Reading a nanobody interface with a ubiquitin-like domain

The target is a ubiquitin-like domain-containing protein from Myrtoideae, possibly just one domain of it, and the binder is a nanobody of 126 residues. Every structure here, and every gain, loss or tie, is a computational estimate rather than a measurement.

Target sequence: MAAPITSIGTERIDVRVRGQDDRILYFKINRTARLSRLFNIYCERRQLDVQTVQFLYEGNRITGNQTPQALGLEDGAELCAFVHQTGGGRQQHGHPISR

Starting design: QVQLVESGGGLVQAGGSLRLSCAASGRTSSINVMGWFRQAQGKEREFVATIDLDDDKPYYTNSVKGRFTISRDDATNTVYLQMNSLKPEDTAIYYCAAGSEYVYEGDRATIITDYWGQGTQVTVSS

Computed backbone of the complex, before any changes:
Amino acid sequence: MAAPITSIGTERIDVRVRGQDDRILYFKINRTARLSRLFNIYCERRQLDVQTVQFLYEGNRITGNQTPQALGLEDGAELCAFVHQTGGGRQQHGHPISR
Amino acid sequence: QVQLVESGGGLVQAGGSLRLSCAASGRTSSINVMGWFRQAQGKEREFVATIDLDDDKPYYTNSVKGRFTISRDDATNTVYLQMNSLKPEDTAIYYCAAGSEYVYEGDRATIITDYWGQGTQVTVSS
Repeated sequence: MAAPITSIGTERIDVRVRGQDDRILYFKINRTARLSRLFNIYCERRQLDVQTVQFLYEGNRITGNQTPQALGLEDGAELCAFVHQTGGGRQQHGHPISR
Repeated sequence: QVQLVESGGGLVQAGGSLRLSCAASGRTSSINVMGWFRQAQGKEREFVATIDLDDDKPYYTNSVKGRFTISRDDATNTVYLQMNSLKPEDTAIYYCAAGSEYVYEGDRATIITDYWGQGTQVTVSS
């Protein structure tokens, strides 16, 4: 009976980040890694200030304290990076749903 | 903890070949990618080659493509770098690197390195 379940020995997934220029940076990362690590690497490789970049998954803003596991990302998930430097004030995120 | 021990460095004439080895020991279950970086005197350490240990996919920096081959022996937790057609500009200390995560774009890959070896010198004389 016992379904084997979390085959979570599954530590790594492929995550891709698409920029506004349609260039894609690929990451093989642990499901438990905080996304801030990915965000920092992305911005370093694209010579962007991480504080000016918003990252989205399926249209929802995500933050660096979240993990692939907490967001339910599956292998091959695509994130979008959006540079938001113009205009007044930052766009309000609302009350993000953690968990 | 993981220890990485490189071997196989040495002095070789231009056009020659060397094979570097990197043996991993300790808690190797946390290692999913291994590779080689090199540092020439007065320069920053640079990526050379990486292999994903789950699917054996290799990555190479452009200057070594066609001349270097990375491979592994999963029975012994050892990664090899076969270096053919060596040039004086390949002279450097070669470091084994290991971790679980990496980033790539096209053919270029960078290990998010958790462990480094102590390095082995490769010298290519003209």

Residues are numbered sequentially along each chain, not by an antibody scheme.

The starting design sits mainly on its CDR3 loop. Binder Tyr102 and Tyr104 pair backbone to backbone with target Lys28 and Tyr26, along a strand. Between them, binder Val103 rests on target Leu25, Phe27 and Ile41, and binder Ile112 also touches Ile41. Binder Ser100 hydrogen-bonds to target Arg12 and Asn30.

The surrounding target surface is rich in positive charge. The binder's Glu101 forms a salt bridge with Arg37, and its Glu105 with Arg23 and Arg46. From CDR2, Asp52 and Asp54 reach target Arg12, with Asp52 also engaging Lys28. Binder Arg108 lies near a like charge, target Arg45.

Each new design mutates the template, meaning the best design so far, and is compared with it.

1. With S100G and Y104P, the binder is predicted to bind far less tightly. No reliable pose emerges, so we can reason only from the old contacts. Glycine removes the hydroxyl of binder Ser100, which bonded to target Asn30. Proline lacks the backbone NH used in strand pairing, and replaces a tyrosine that lay on target Tyr26 and hydrogen-bonded to Asp14. Either could be responsible.

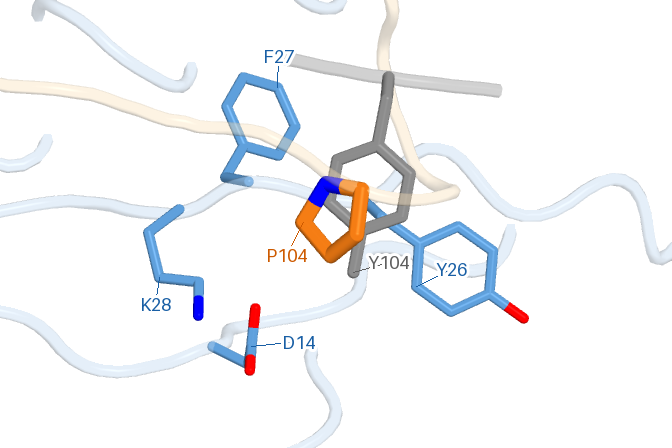
Y104P laid onto the template's pose near target Asp14, Tyr26, Phe27 and Lys28, with the old side chain gray, the new one orange and target residues blue. Only one of the repeated predictions is pictured each time, with dashes for its possible hydrogen bonds; some don't hold up in repeat predictions, and the text doesn't count them.

2. The design carrying E101D and Y104R is predicted to fall far below the template. Binder Asp101 keeps the salt bridge to target Arg37 but, a carbon shorter, no longer reaches Asn30. Binder Arg104 keeps the pairing and packing with target Tyr26, though not the bond to Asp14. The pose shifts, and binder Ser100 loses its hydrogen bonds. Shortening residue 101 may unsettle the loop, but the mutations are not separated here.

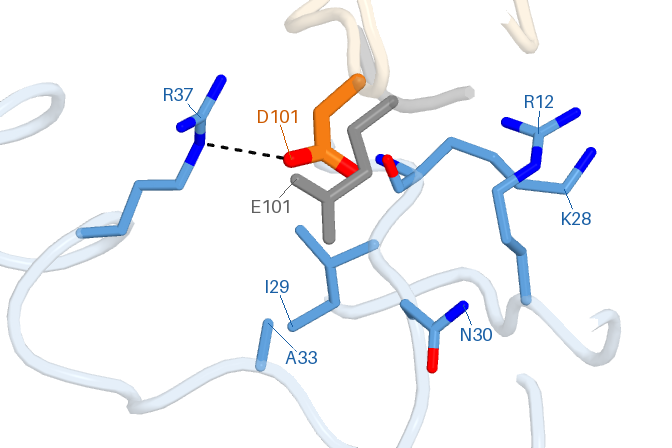
E101D with target Lys28, Ile29, Asn30 and Arg37 among the residues shown.

3. For the D114N variant, the modelled interface binds better. Binder Asp114 only grazed target Arg37, and the neutral asparagine makes no lasting contact. Its neighbor Thr113, however, gains a hydrogen bond to Arg37, so the benefit may be indirect, through the way the loop settles. D114N is carried forward.

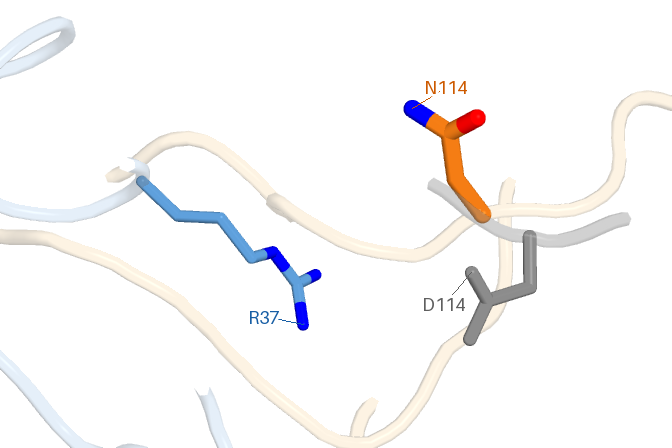
D114N with target Arg37.

4. Together, S29D and T110D are expected to make the binder bind better. Binder position 29, in CDR1, has no stable target contact before or after. At binder position 110, a hydrogen bond to target Arg45 gives way to a glancing contact. The contacts do not explain the gain, although extra negative charge may suit this basic surface. Both mutations enter the template.

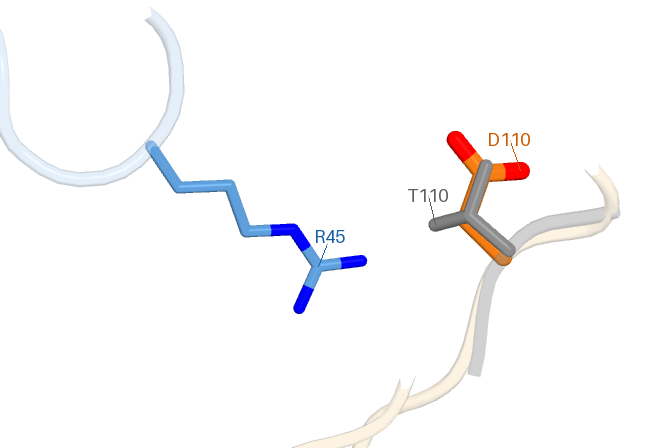
T110D with target Arg45.

5. Y102I with T113D is estimated to diminish binding greatly. Binder Tyr102 paired with the backbone of target Lys28 and packed against that residue, whereas isoleucine hardly meets the strand. Binder Asp113 gains a salt bridge to target Arg37, but the pose shifts, binder Ser100 loses its bonds, and Asp54 loses its bridge to target Arg12. The broken strand pairing is a plausible cause.

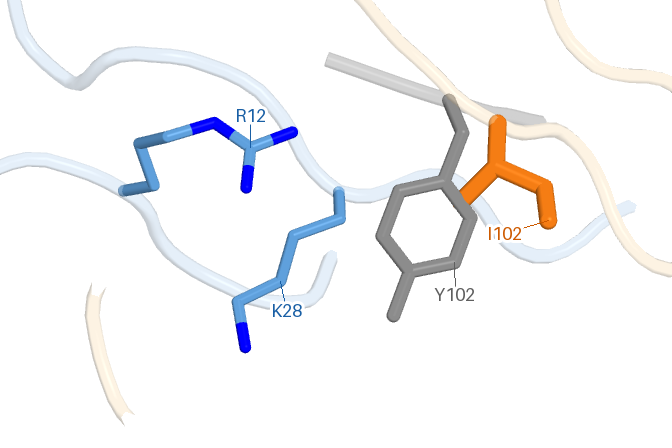
Y102I with target Arg12 and Lys28.

6. Y102R is probably far looser than the template. Binder Arg102 also loses the pairing and packing with target Lys28, and brings a positive charge to an already positive patch. The pose moves, and binder Ser100 and Glu101 lose their hydrogen bonds to target Asn30. Since this mutation stands alone, it suggests that the tyrosine helps hold the neighboring loop in place.

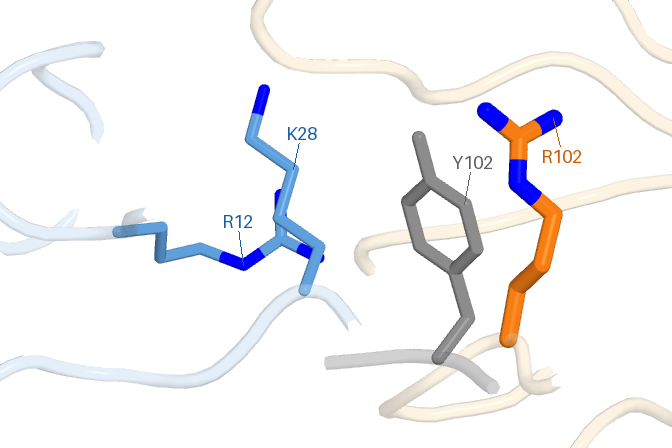
Y102R with target Arg12 and Lys28.

7. With D110E, the binder is predicted to bind much less tightly. The longer binder side chain forms a salt bridge with target Arg45, which aspartate only brushed, while binder Ile112 loses its packing on target Phe27. Reaching the arginine may pull the loop off a hydrophobic contact. A new salt bridge is no guarantee of a better design.

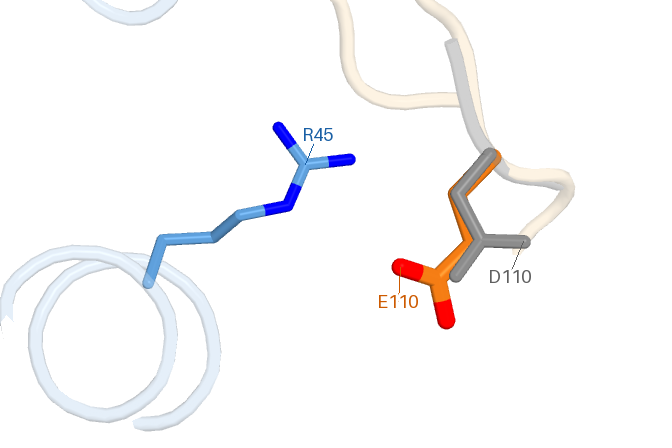
D110E with target Arg45.

8. The D52E design is computed to underperform the template by a wide margin. Binder Asp52 bridged target Arg12 and Lys28, but glutamate holds only Arg12, and binder Ser100 loses its bond to target Asn30. The charge is unchanged, so side-chain length appears to matter here.

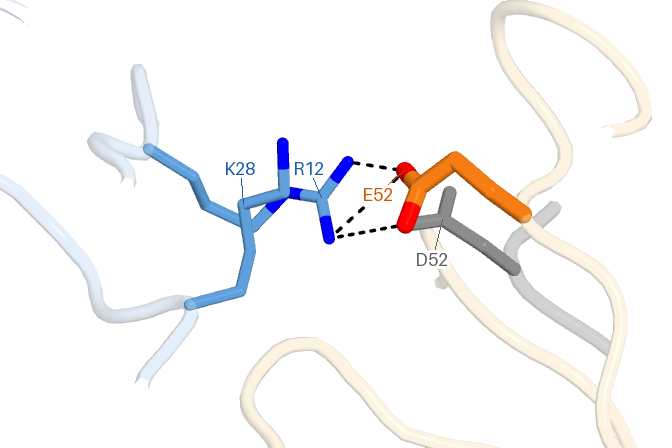
D52E with target Arg12 and Lys28.

9. For the D55P variant, predicted binding is far worse. Binder Asp55 only skimmed target Lys28, and proline makes no persistent contact. Next door, binder Asp54 loses its salt bridge to target Arg12. Proline may distort CDR2, and it also removes a negative charge near the lysine.

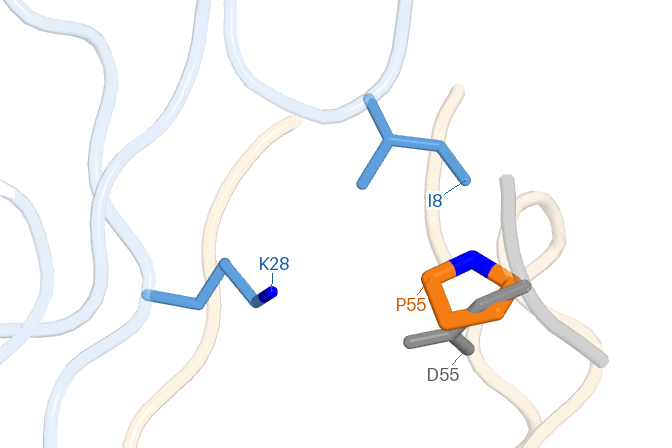
D55P with target Ile8 and Lys28.

10. S100L and E105W together are expected to make binding much worse. Binder Leu100 gives up the serine's hydrogen bonds and scarcely reaches target Arg12. Binder Trp105 packs on target Leu25 and Arg45 but forfeits the salt bridge to Arg46. The pose shifts, and binder Asp52 lets go of target Lys28. Both mutations trade polar bonds for bulk, and their effects cannot be told apart.

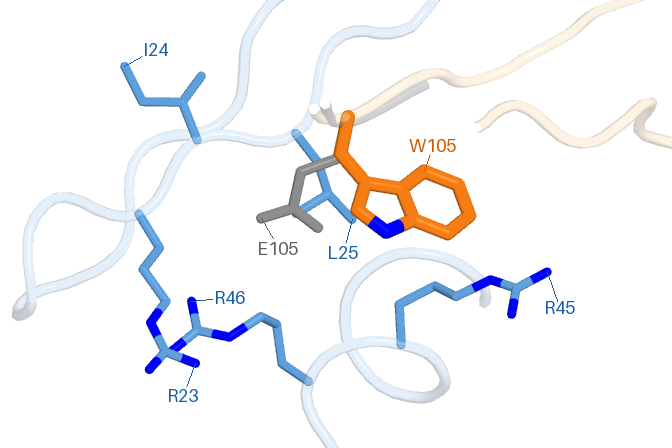
E105W with target Arg23, Leu25, Arg45 and Arg46 among the residues shown.

11. D54L with R108I is estimated to weaken binding. Binder Leu54 lies against target Arg12 where aspartate made a salt bridge. Binder Ile108 removes a positive charge near target Arg45 and makes no steady contact. As the pose shifts, binder Asn32 and Ser100 also lose their hold on Arg12. Any relief of repulsion seems outweighed by these losses.

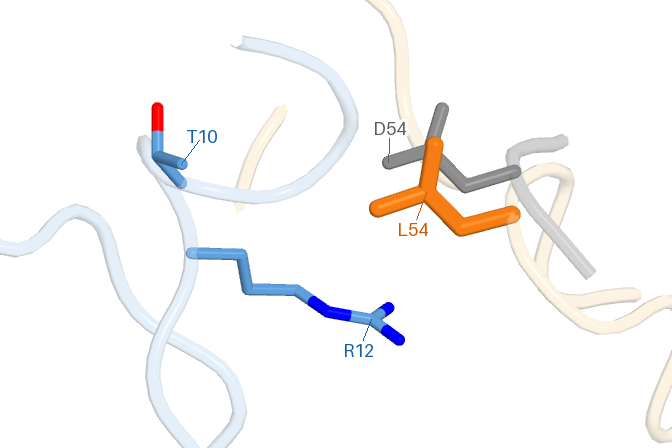
D54L with target Thr10 and Arg12.

12. D110Y is likely to be much looser than the template. The binder's new ring packs on target Arg45, but the pose shifts, costing binder Asp54 its bridge to target Arg12 and Ser100 its hydrogen bonds. As with glutamate, a larger residue engages Arg45 while contacts elsewhere suffer, which suggests that this position prefers a short side chain.

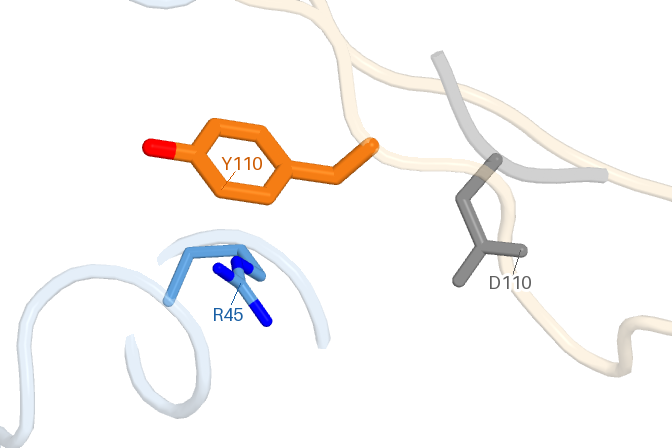
D110Y with target Arg45.

13. With D54F and Y104L, the binder is predicted to bind far more weakly. No dependable pose is available to inspect. Binder Phe54 cannot form the old salt bridge to target Arg12, and Leu104 replaces the ring that lay on target Tyr26. Either loss could contribute.

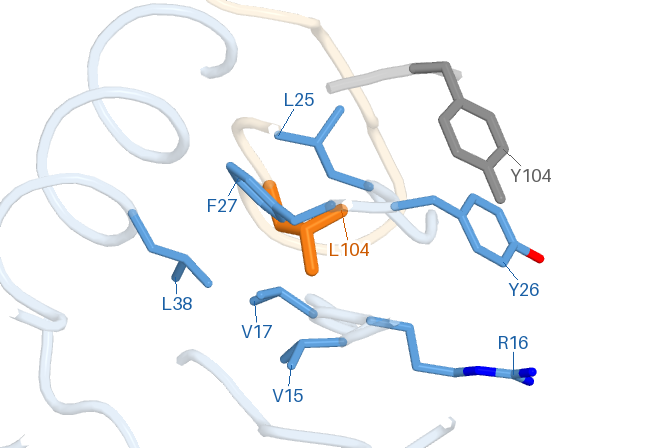
Y104L laid onto the template's pose, with target Leu25, Tyr26 and Phe27 among the residues shown.

14. The A109V design is computed to perform about like the template. Binder Ala109 hardly touched target Arg45, and valine has no lasting contact. Binder Arg108 gains packing on Arg45, while Ile112 loses it on target Phe27. That same loss accompanied D110E, so it probably does not explain design 7 by itself. The template keeps alanine.

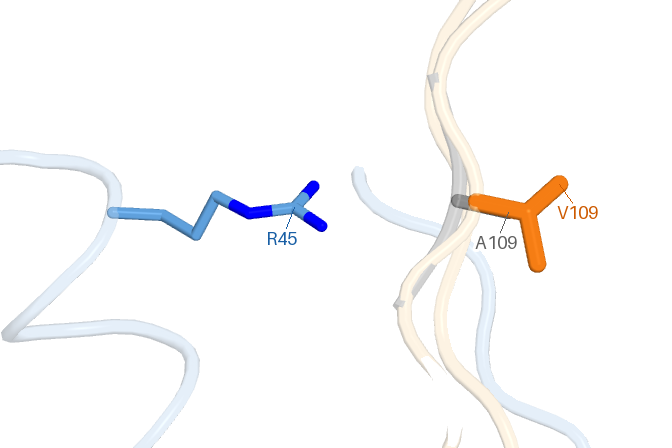
A109V with target Arg45.

15. For the variant with Y102Q and D110P, the modelled interface binds far worse. Binder Gln102 preserves the backbone pairing with target Lys28 but not the packing, and Pro110 loses the slight contact with target Arg45. Binder Ser100 and Glu101 again lose hydrogen bonds to target Asn30. Backbone pairing without the ring may be insufficient, although the proline could share the blame.

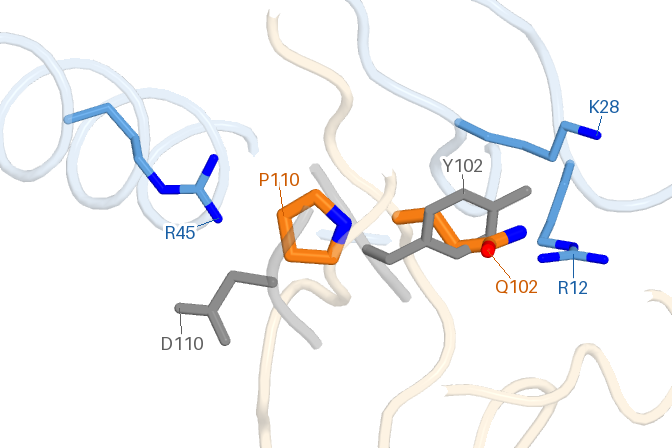
Y102Q and D110P with target Arg12, Lys28 and Arg45.

16. Y104R and T113D together are expected to improve binding. Binder Arg104 retains the pairing and packing with target Tyr26, and Asp113 turns a marginal contact with target Arg37 into a salt bridge. Binder Val103 loses its contact with target Ile41. Each mutation appeared earlier in a much poorer design, which points toward E101D and Y102I as the trouble there, though the templates were not all the same. Neither can take sole credit here, and both are carried forward.

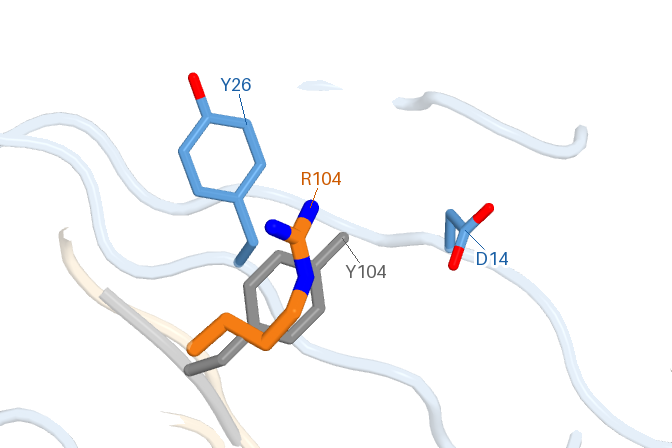
Y104R with target Asp14 and Tyr26.

17. S100V with R104Q is estimated to reduce binding sharply. No trustworthy pose results. Valine removes the hydroxyl at binder position 100, which bonded to target Asn30, and glutamine offers target Tyr26 less surface than arginine did. Every replacement of Ser100 has fared badly, but always alongside another mutation.

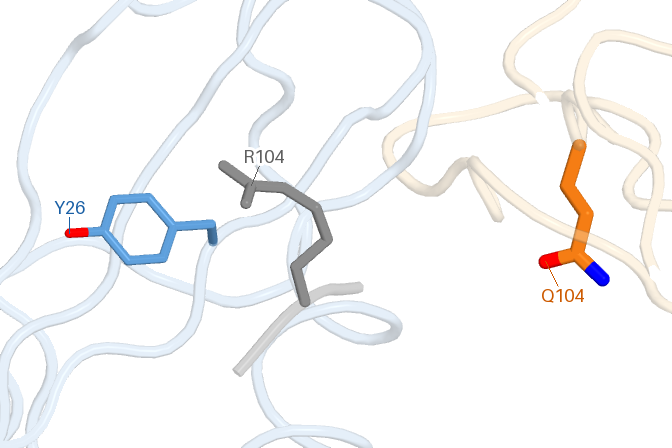
R104Q laid onto the template's pose near target Tyr26.

The best overall is design 16, which carries S29D, Y104R, T110D, T113D and D114N. It is predicted to bind far better than the start, with a confidently modelled interface in which binder Asp110 now also forms a salt bridge with target Arg45.

Final design: QVQLVESGGGLVQAGGSLRLSCAASGRTDSINVMGWFRQAQGKEREFVATIDLDDDKPYYTNSVKGRFTISRDDATNTVYLQMNSLKPEDTAIYYCAAGSEYVREGDRADIIDNYWGQGTQVTVSS

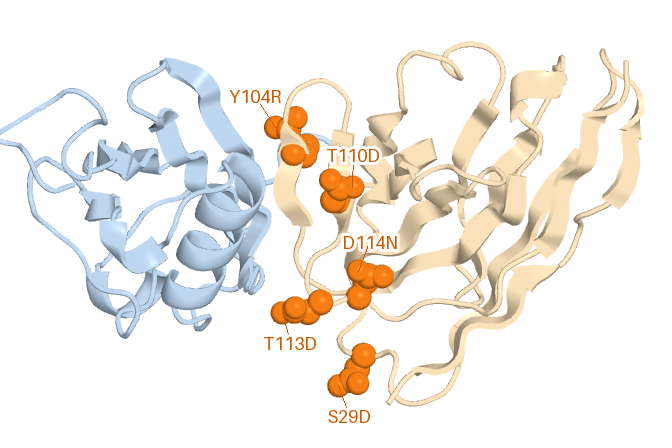
The whole final complex, with the target pale blue, the binder pale orange and side chains that differ from the start as orange spheres.

What does this target want? The predictions favor a CDR3 that pairs with the target strand at Tyr26 and Lys28. On the binder, that means tyrosine at 102, and tyrosine or arginine at 104 to lie on Tyr26. They favor keeping the small, polar Ser100 and the full reach of Glu101 beside target Asn30. Binder Val103 and Ile112 supply hydrophobic contact with target Leu25, Phe27 and Ile41, though neither was varied.

Around this core, the predictions favor acidic binder residues of the proper length: Asp52 and Asp54 at target Arg12, with Asp52 also at Lys28, Glu101 and Asp113 at Arg37, Asp110 at Arg45, and Glu105 at Arg46. More negative charge is not always preferred, since asparagine beats aspartate at 114. They disfavor lengthening binder residues 52 or 110, proline at 55, and designs that swap polar contacts for hydrophobic bulk. Above all, avoid gaining a local contact at the cost of the network around target Arg12, Lys28 and Asn30.